Target: the head-to-tail stopper from Appavirus.

Target sequence: MSDFADIFDDWLTQSVTLRSLLGMTADGPKHADPVPVEDVAVEHARRLVRDSDGREVVSETTLYVPDGKPPFRPGDEVRIGDALATVIRVADFEPFGLFGHKVVNLT

Starting minibinder sequence: MEERLRAMSKEELEKLLKALIRLGYKFNEALKDPDFSPSEEEREVKEEILEYLGVDDFEENYARIIEEIEELLRQ

Folding the sequences together gives this model.
């Protein structure tokens, strides 16, 4: 019975750090102080996605974010372990009638 | 379906809920993107859950299964 769930034991147990984009400055983008976001899932899979300008961009990493977490927005900086990534796209993900989950595509 | 869910401990329901959330992300994405496919493990676990709960269609029953689990966890 519970055996079918054992292979997913580490799903939604990962943590990332979010630095929200505050704006653009003469020195480039300015981000807020880091905030931990816990109990998310990180998958490394290359996908072609469209950014807010309609350009095709390769997403190297996908983040699955349950309801109730801080908002992710395009241009935010996300740290995953030692890697830094930038949010390309955020999609509301309401599979089969569920609400509030987000799928975040990162560079 | 409801009788099988009520036979589960709260710990088992939490694990099942987490599995169903992952499967929801993956199978919903597969409906929207023809180049995306859930993993072999994800496909196998979906079928095991359907068989255990006695339901024949994941998409038709997904929301109902989740709502029932959440209700049981609130008790």
């Amino acid at each position: 019975m519970s055996d079918f769930a054992d292979i997913f034991d580490d799903w939604l147990t990962q943590s990332v750090t979010l630095r929200s984009l505050l704006g653009m400055t003469a020195d480039g983008p300015k981000h807020a102080d880091p905030v931990p976001v816990e109990d998310v899932a990180v998958e490394h899979a290359r996908r072609l996605v469209r950014d807010s300008d309609g350009r095709e961009v390769v997403s190297e990493t996908t983040l699955y974010v349950p309801d109730g977490k801080p908002p992710f927005r395009p241009g935010d900086e996300v740290r995953i372990g030692d890697a830094l990534a930038t949010v390309i796209r955020v999609a509301d993900f309401e599979p089969f009638g569920l609400f509030g989950h987000k799928v975040v595509n990162l560079t | 379906m409801e009788e099988r869910l009520r036979a589960m401990s709260k710990e088992e329901l939490e694990k099942l809920l987490k599995a169903l959330i992952r499967l929801g992300y993956k199978f919903n994405e597969a409906l929207k993107d023809p180049d995306f496919s859930p993993s072999e493990e994800e496909r196998e676990v979906k079928e095991e859950i359907l068989e255990y709960l006695g339901v024949d269609d994941f998409e038709e029953n997904y929301a109902r299964i989740i709502e029932e689990i959440e209700e049981l966890l609130r008790q």

All structures and effects on binding described here were computed predictions, not measurements.

The first variant changed binder Leu23 to Glu and Tyr52 to Asp. Leu23 had rested against target Phe8, and Tyr52 against target Met1. The variant was predicted to perform worse than the starting design, which stayed the current lead. No reliable binding mode emerged, probably because charged carboxylates suited these nonpolar partners poorly.

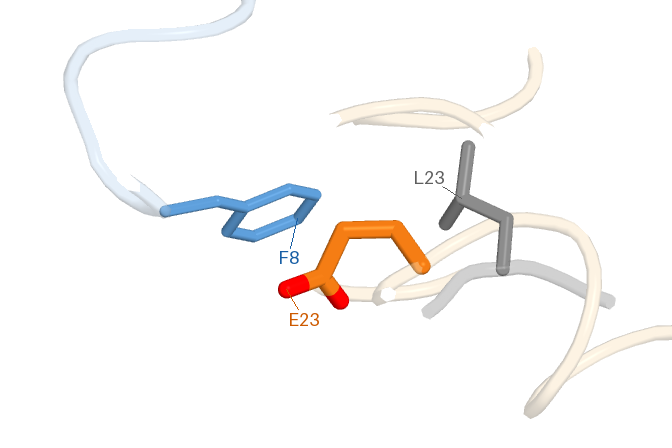
Leu23 to Glu near target Phe8, overlaid on the earlier pose, with the old side chain gray, the new one orange and the target blue. In every panel, a dashed line is a polar contact in that particular model; the text follows the consensus of the predictions, so the two can differ.

Binder Phe27, which only grazed target Phe96, was changed to Ala. The binder was predicted to be far tighter and became the current lead. Ala27 settled against target Phe96, binder Lys18 gained a hydrogen bond to the backbone of target Asp9, and binder Glu29 gained one to target Tyr64. Binder Tyr25 lost target Phe93 and Val103, and binder Phe58 lost target Phe96. The smaller side chain may have let helix 2 reseat.

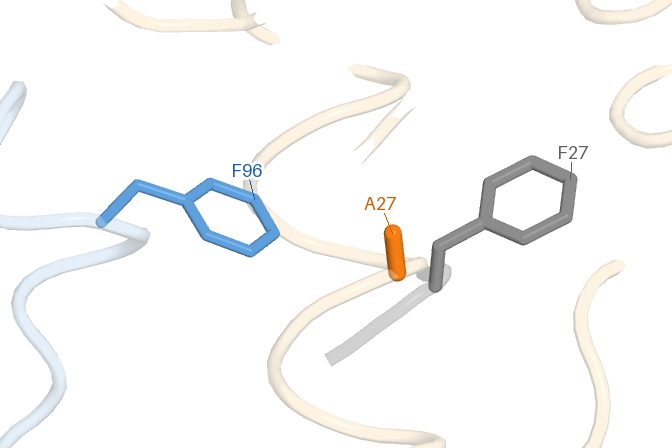
Phe27 to Ala beside target Phe96.

Next came Glu12 to Tyr and Ile66 to Met. Glu12 had brushed target Met1 and Ser2, while Ile66 lay against target Leu98 and Phe99. With both introduced, predicted binding became far weaker. Tyr12 reached target Phe4 and Met66 kept both partners, but binder Lys15, Lys18 and Tyr52 lost their links to target Asp6, Asp9 and Met1, respectively. A loosened hold on the target's N-terminal loop was a plausible cause.

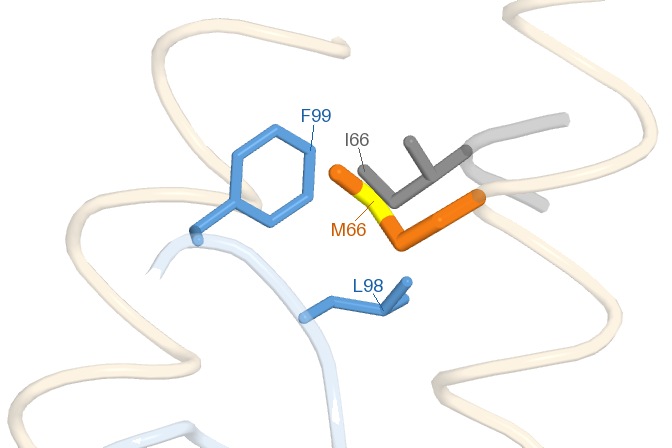
Ile66 to Met beside target Leu98 and Phe99.

Glu29 to Phe was combined with Glu48 to Asn and Ile49 to Leu. Glu29 had a salt bridge to target Arg47, a hydrogen bond to target Tyr64 and contact with target Phe93. Ile49 leaned on target Phe4, which Glu48 hardly reached. The interface was expected to bind far worse, and the binder could not be placed with confidence. Losing the polar bonds of Glu29 probably contributed.

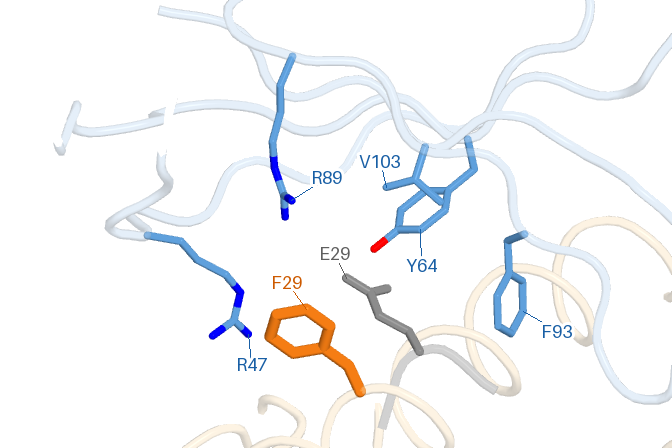
Glu29 to Phe among target Arg47, Tyr64, Arg89, Phe93 and Val103.

In binder helix 2, Gly24 went to Gln, Tyr25 to Asn and Asn28 to Trp. Gly24 had skimmed target Pro95 and Phe96, Tyr25 sat among target Trp11, Leu12, Tyr64 and His101, and Asn28 met target Pro95. The computed effect on binding was strongly negative, with no dependable complex. Removing a well-surrounded ring or crowding the target loop could each have been responsible.

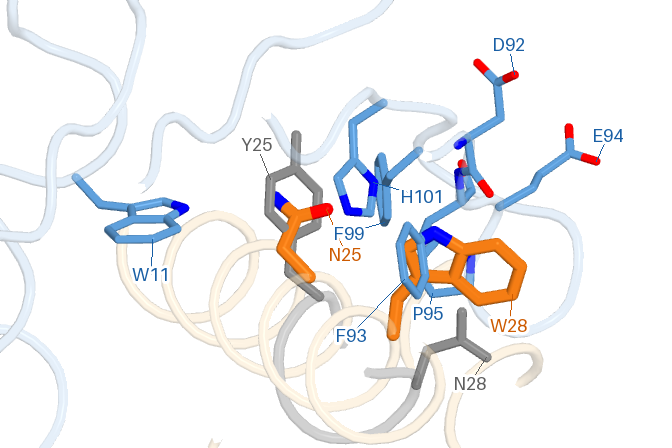
Tyr25 to Asn and Asn28 to Trp, overlaid on the earlier pose, with target Trp11, Phe93, Pro95, Phe99 and His101.

Another variant paired Tyr25 to Lys with Ile66 to Pro. Tyr25 had occupied that same largely aromatic site, and Ile66 touched target Leu98 and Phe99. Against the target, it was predicted to perform far worse than the current lead. Its placement was uncertain. Lysine may have put a charge where a ring fitted, and proline may have distorted helix 4.

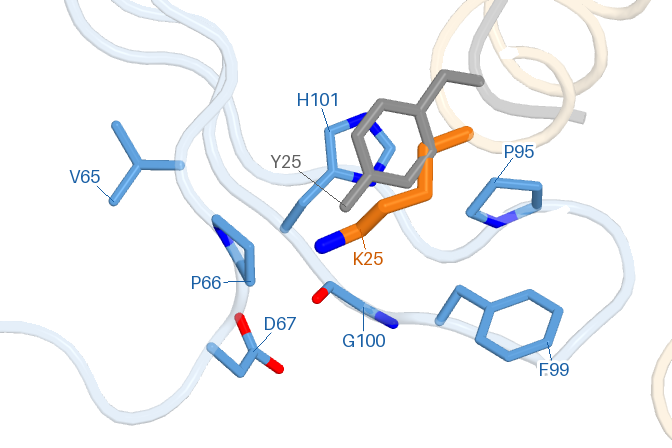
Tyr25 to Lys, overlaid on the earlier pose, near target Pro66, Asp67, Pro95, Phe99 and His101.

Tyr62 to Phe was tried alone, at a helix 4 position nestled against target Phe96, Leu98 and Phe99. The modelled outcome was a far looser binder with no well-defined pose. Only a hydroxyl had been removed, and the contacts did not explain why it mattered so much.

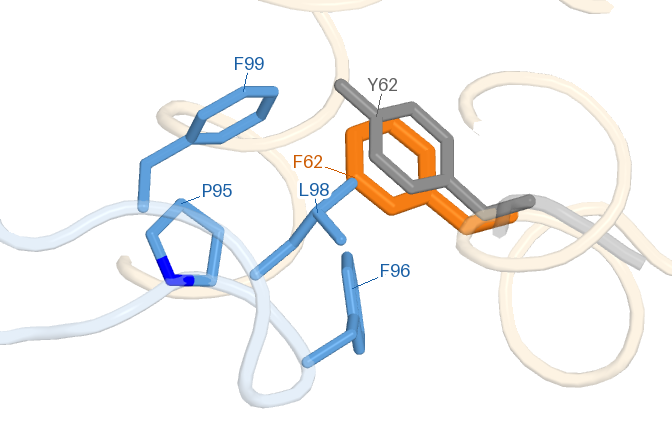
Tyr62 to Phe beside target Pro95, Phe96, Leu98 and Phe99.

Lys15 to His came with Ile66 to Val. Lys15 had touched target Ala5 and formed a salt bridge with target Asp6, while Ile66 met target Leu98 and Phe99. Once these were introduced, the binder was predicted to be tighter, and both were carried forward with Ala27. His15 kept only the Ala5 contact, and Val66 kept both partners. Binder Lys18 lost its hydrogen bond to target Asp9, and binder Val45 left target Phe4. These losses did not explain the gain, and neither substitution could be credited alone.

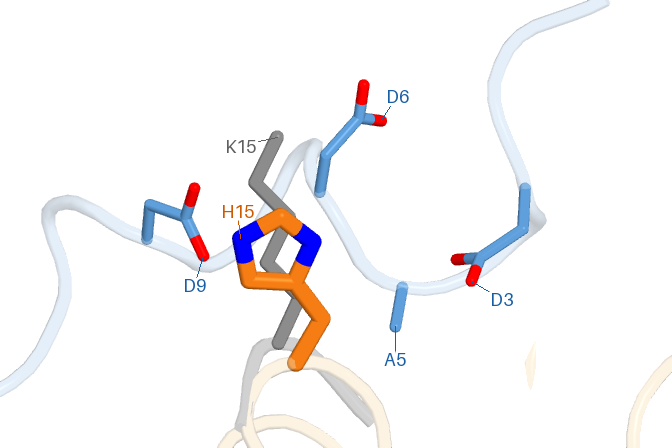
Lys15 to His near target Asp3, Ala5, Asp6 and Asp9.

Lys32 to His and Glu48 to Asp followed. Lys32 had lain against target Phe93, and Glu48 grazed target Phe4. The interface was predicted to bind about the same, so the current lead was retained. Both new residues kept the old contacts, which fitted the unchanged outcome, although binder His15 gained contact with target Asp6 and a hydrogen bond to target Asp9.

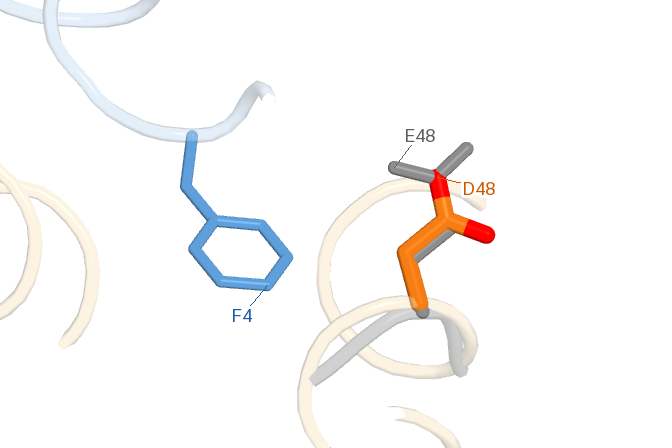
Glu48 to Asp near target Phe4.

Ser37, a binder loop residue with no consistent target contact, was changed to Glu. The predicted effect was strongly negative, and no reliable complex emerged. The contacts offered no explanation, though the loop's shape may have depended on serine.

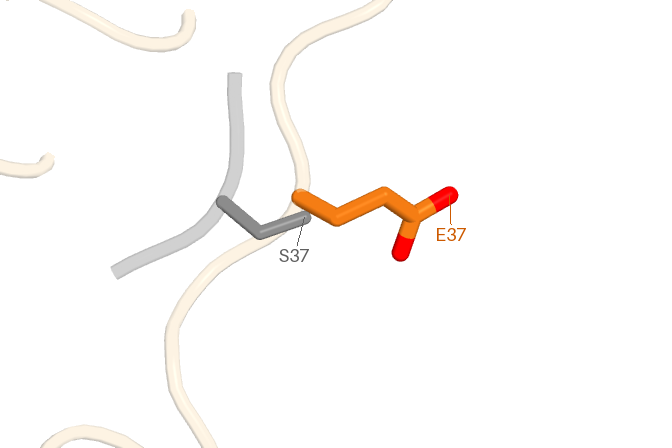
Ser37 to Glu, overlaid on the earlier pose, with no target residue close enough to draw.

His15 to Thr, Asn28 to Leu and Tyr62 to Phe were made together. His15 had touched target Ala5, Asn28 target Pro95, and Tyr62 target Phe96, Leu98 and Phe99. The variant was expected to perform far worse than the current lead, and its pose was unresolved. Phe62 had been damaging alone in an earlier lead, making it a likely contributor.

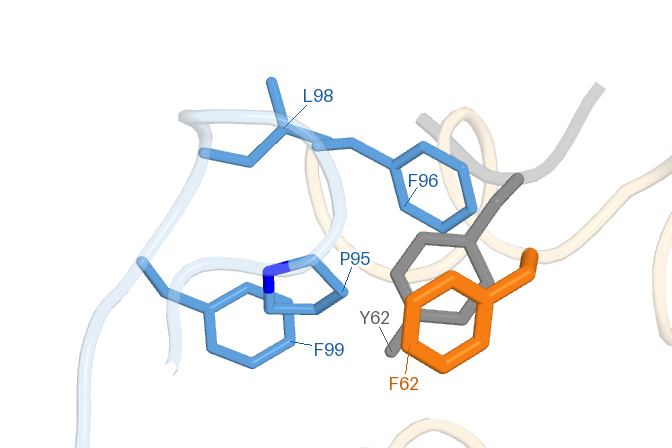
Tyr62 to Phe with target Pro95, Phe96, Leu98 and Phe99.

Ile21 to Leu was paired with Glu48 to Leu. Ile21 had rested on target Phe99, while Glu48 scarcely met target Phe4. The prediction was a far looser binder. The pose shifted, bringing Leu21 against target Tyr64, Pro66 and His101, and Leu48 against target Ile7. Binder Tyr25 replaced binder Glu29 on target Phe93, and binder Tyr62 and Val66 both lost target Phe99. Uncovering that ring may have outweighed the new packing.

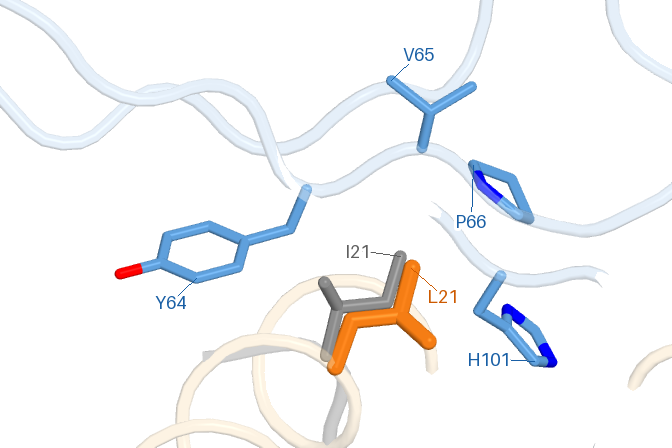
Ile21 to Leu near target Tyr64, Val65, Pro66 and His101, with the old binder overlaid on the new pose.

The next variant carried Glu14 to Arg, Lys32 to Asn and Ile65 to Ala. Only Lys32 had a steady partner, target Phe93. With these in place, modelled binding became far weaker, and no trustworthy pose remained. Asn32 may have covered the ring poorly, or Ala65 may have loosened the binder's own packing.

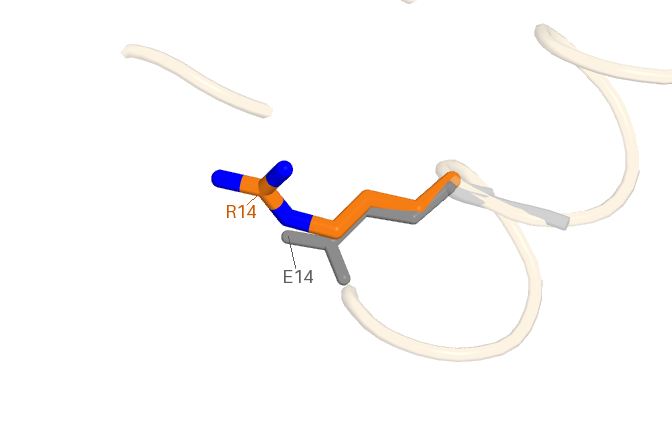
Glu14 to Arg, overlaid on the earlier pose, with no target residue close enough to draw.

Binder Val66, in contact with target Leu98 and Phe99, was changed to Leu. The interface was predicted to bind far worse, and its geometry was uncertain. Since Ile and Val had served here, while variants carrying Met, Pro or Leu fell behind, the site appeared to prefer a side chain branched at the beta carbon.

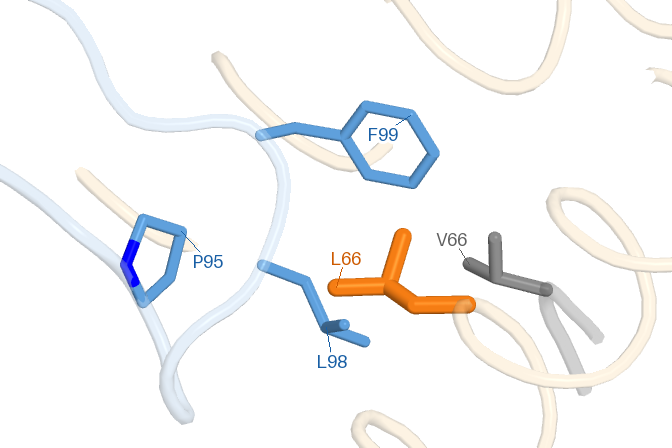
Val66 to Leu beside target Pro95, Leu98 and Phe99.

Glu29 to Lys altered the binder residue that bonded to target Arg47 and Tyr64 and touched target Phe93. The computed effect on binding was strongly negative, with no credible placement. The reversal probably traded a salt bridge for repulsion from the arginine.

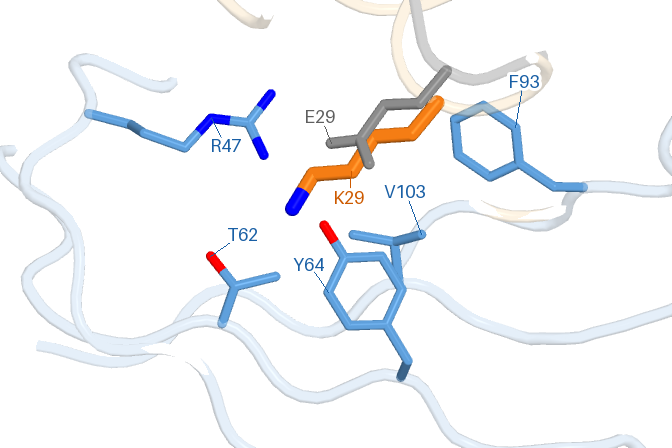
Glu29 to Lys, overlaid on the earlier pose, among target Arg47, Thr62, Tyr64, Phe93 and Val103.

Lys26 to Gln, Glu41 to Tyr and Phe58 to Leu were combined. Lys26 had formed a salt bridge with target Glu43 and lain along target Trp11 and Tyr64. Glu41 touched target Ile7 and Phe8, and Phe58 brushed target Phe96. The variant was predicted to perform far worse, with no settled pose. Neutral glutamine could not keep the salt bridge, which was one possible cause.

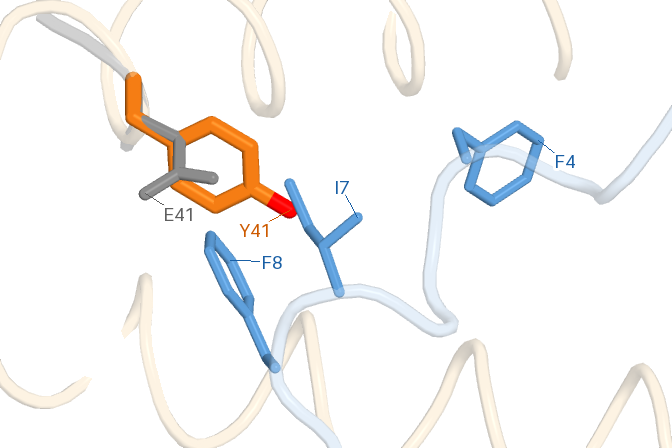
Glu41 to Tyr, overlaid on the earlier pose, near target Phe4, Ile7 and Phe8.

Lys26 to Tyr came with Phe36 to Tyr and Glu48 to Phe. Lys26 had engaged target Glu43, Trp11 and Tyr64, whereas Phe36 only skimmed target Arg47 and Tyr64, and Glu48 target Phe4. The binder was expected to be far looser and could not be positioned reliably. The missing positive charge may again have mattered, as may the added bulk.

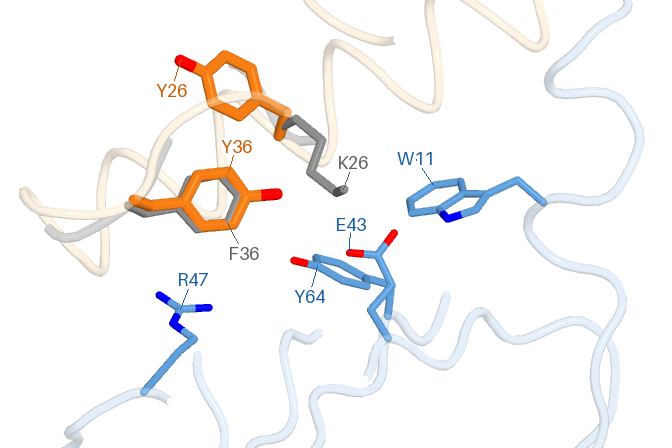
Lys26 to Tyr and Phe36 to Tyr, overlaid on the earlier pose, with target Trp11, Glu43, Arg47 and Tyr64.

Ala27 to Phe was joined with Lys32 to His and Glu48 to Asp. Ala27 had touched target Phe96, Lys32 lay on target Phe93, and Glu48 grazed target Phe4. With all three introduced, the binder was predicted to be tighter and became the current lead. His32 and Asp48 kept the old contacts, while Phe27 had no steady partner. Binder Asn28 gained target Phe96, and binder Glu29 lost target Phe93. Because the other two substitutions had been neutral as a pair, restoring Phe27 apparently made the difference. Removing it had helped earlier, so its effect seemed to depend on the surrounding sequence.

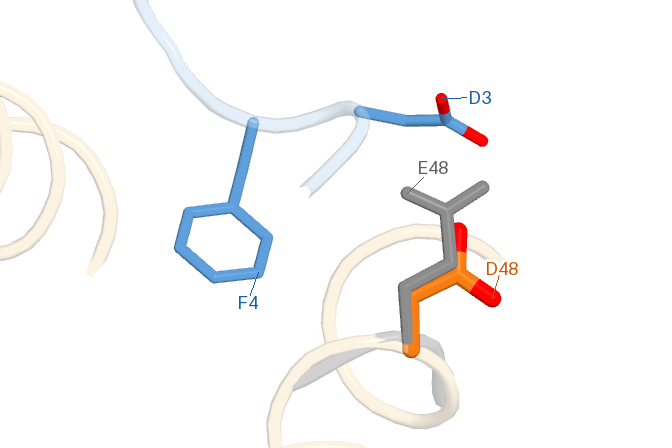
Glu48 to Asp near target Asp3 and Phe4.

Glu12 to Arg, Glu29 to Pro and Glu70 to Arg were tried together. Glu12 had touched target Met1, Glu29 bonded to target Arg47 and Tyr64, and Glu70 just reached target Phe99. The interface was predicted to bind far worse, with no dependable pose. Proline removed the carboxylate and may have bent helix 2, though the charge reversals could also have contributed.

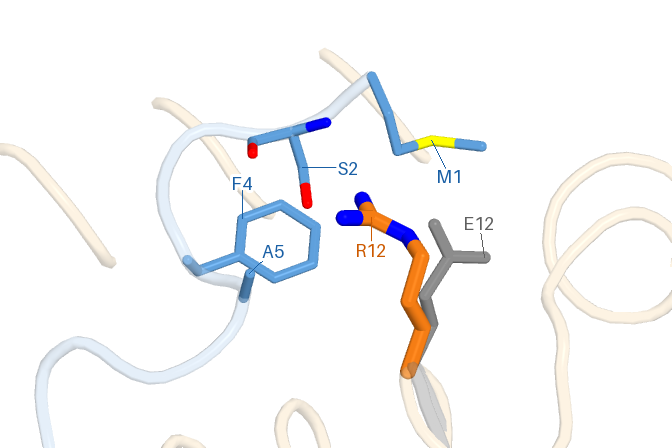
Glu12 to Arg, overlaid on the earlier pose, near target Met1, Ser2, Phe4 and Ala5.

The best design overall carried Lys15 to His, Lys32 to His, Glu48 to Asp and Ile66 to Val, with Phe27 restored. It was predicted to bind far better than the start, through a confidently modelled interface.

Final sequence: MEERLRAMSKEELEHLLKALIRLGYKFNEALHDPDFSPSEEEREVKEDILEYLGVDDFEENYARIVEEIEELLRQ

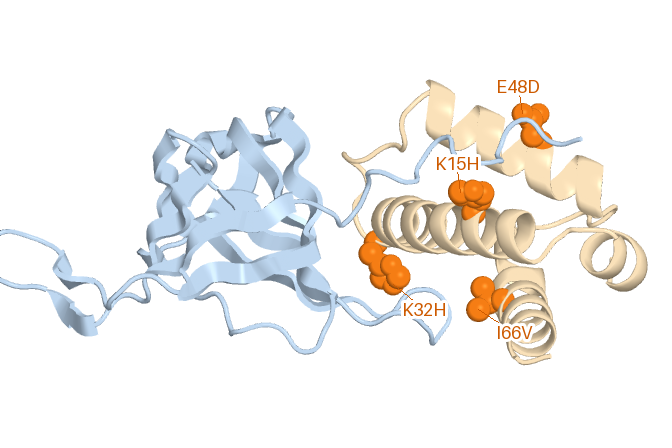
The final complex, with the target pale blue, the binder pale orange and side chains that differ from the start as orange spheres.

The predictions favored a binder whose helix 2 matched the charges on the target's strands. That meant an acidic residue at binder position 29 for target Arg47 and Tyr64, supported by binder Asp33, and basic residues at binder positions 22 and 26 for target Glu43. Between them, binder Tyr25 supplied a ring for target Trp11, Leu12, Tyr64 and His101. Of these positions, only 29 was tested alone.

The predictions also favored covering two hydrophobic target loops. Binder Leu16, Ala19, Leu23, Val45, Ile49 and Tyr52 offered nonpolar surface to target Met1, Phe4, Ile7 and Phe8, with binder His15 hydrogen bonding to target Asp9 nearby. The target loop from Pro95 to Phe99 was best met by binder Ile21, Asn28 and Leu31, with Tyr rather than Phe at 62 and Val rather than Leu at 66. The changes to avoid, as modelled, were removing the paired charges, placing acids against nonpolar patches, putting proline in the helices and replacing binder Ser37 with Glu, although much of that evidence came from combined substitutions.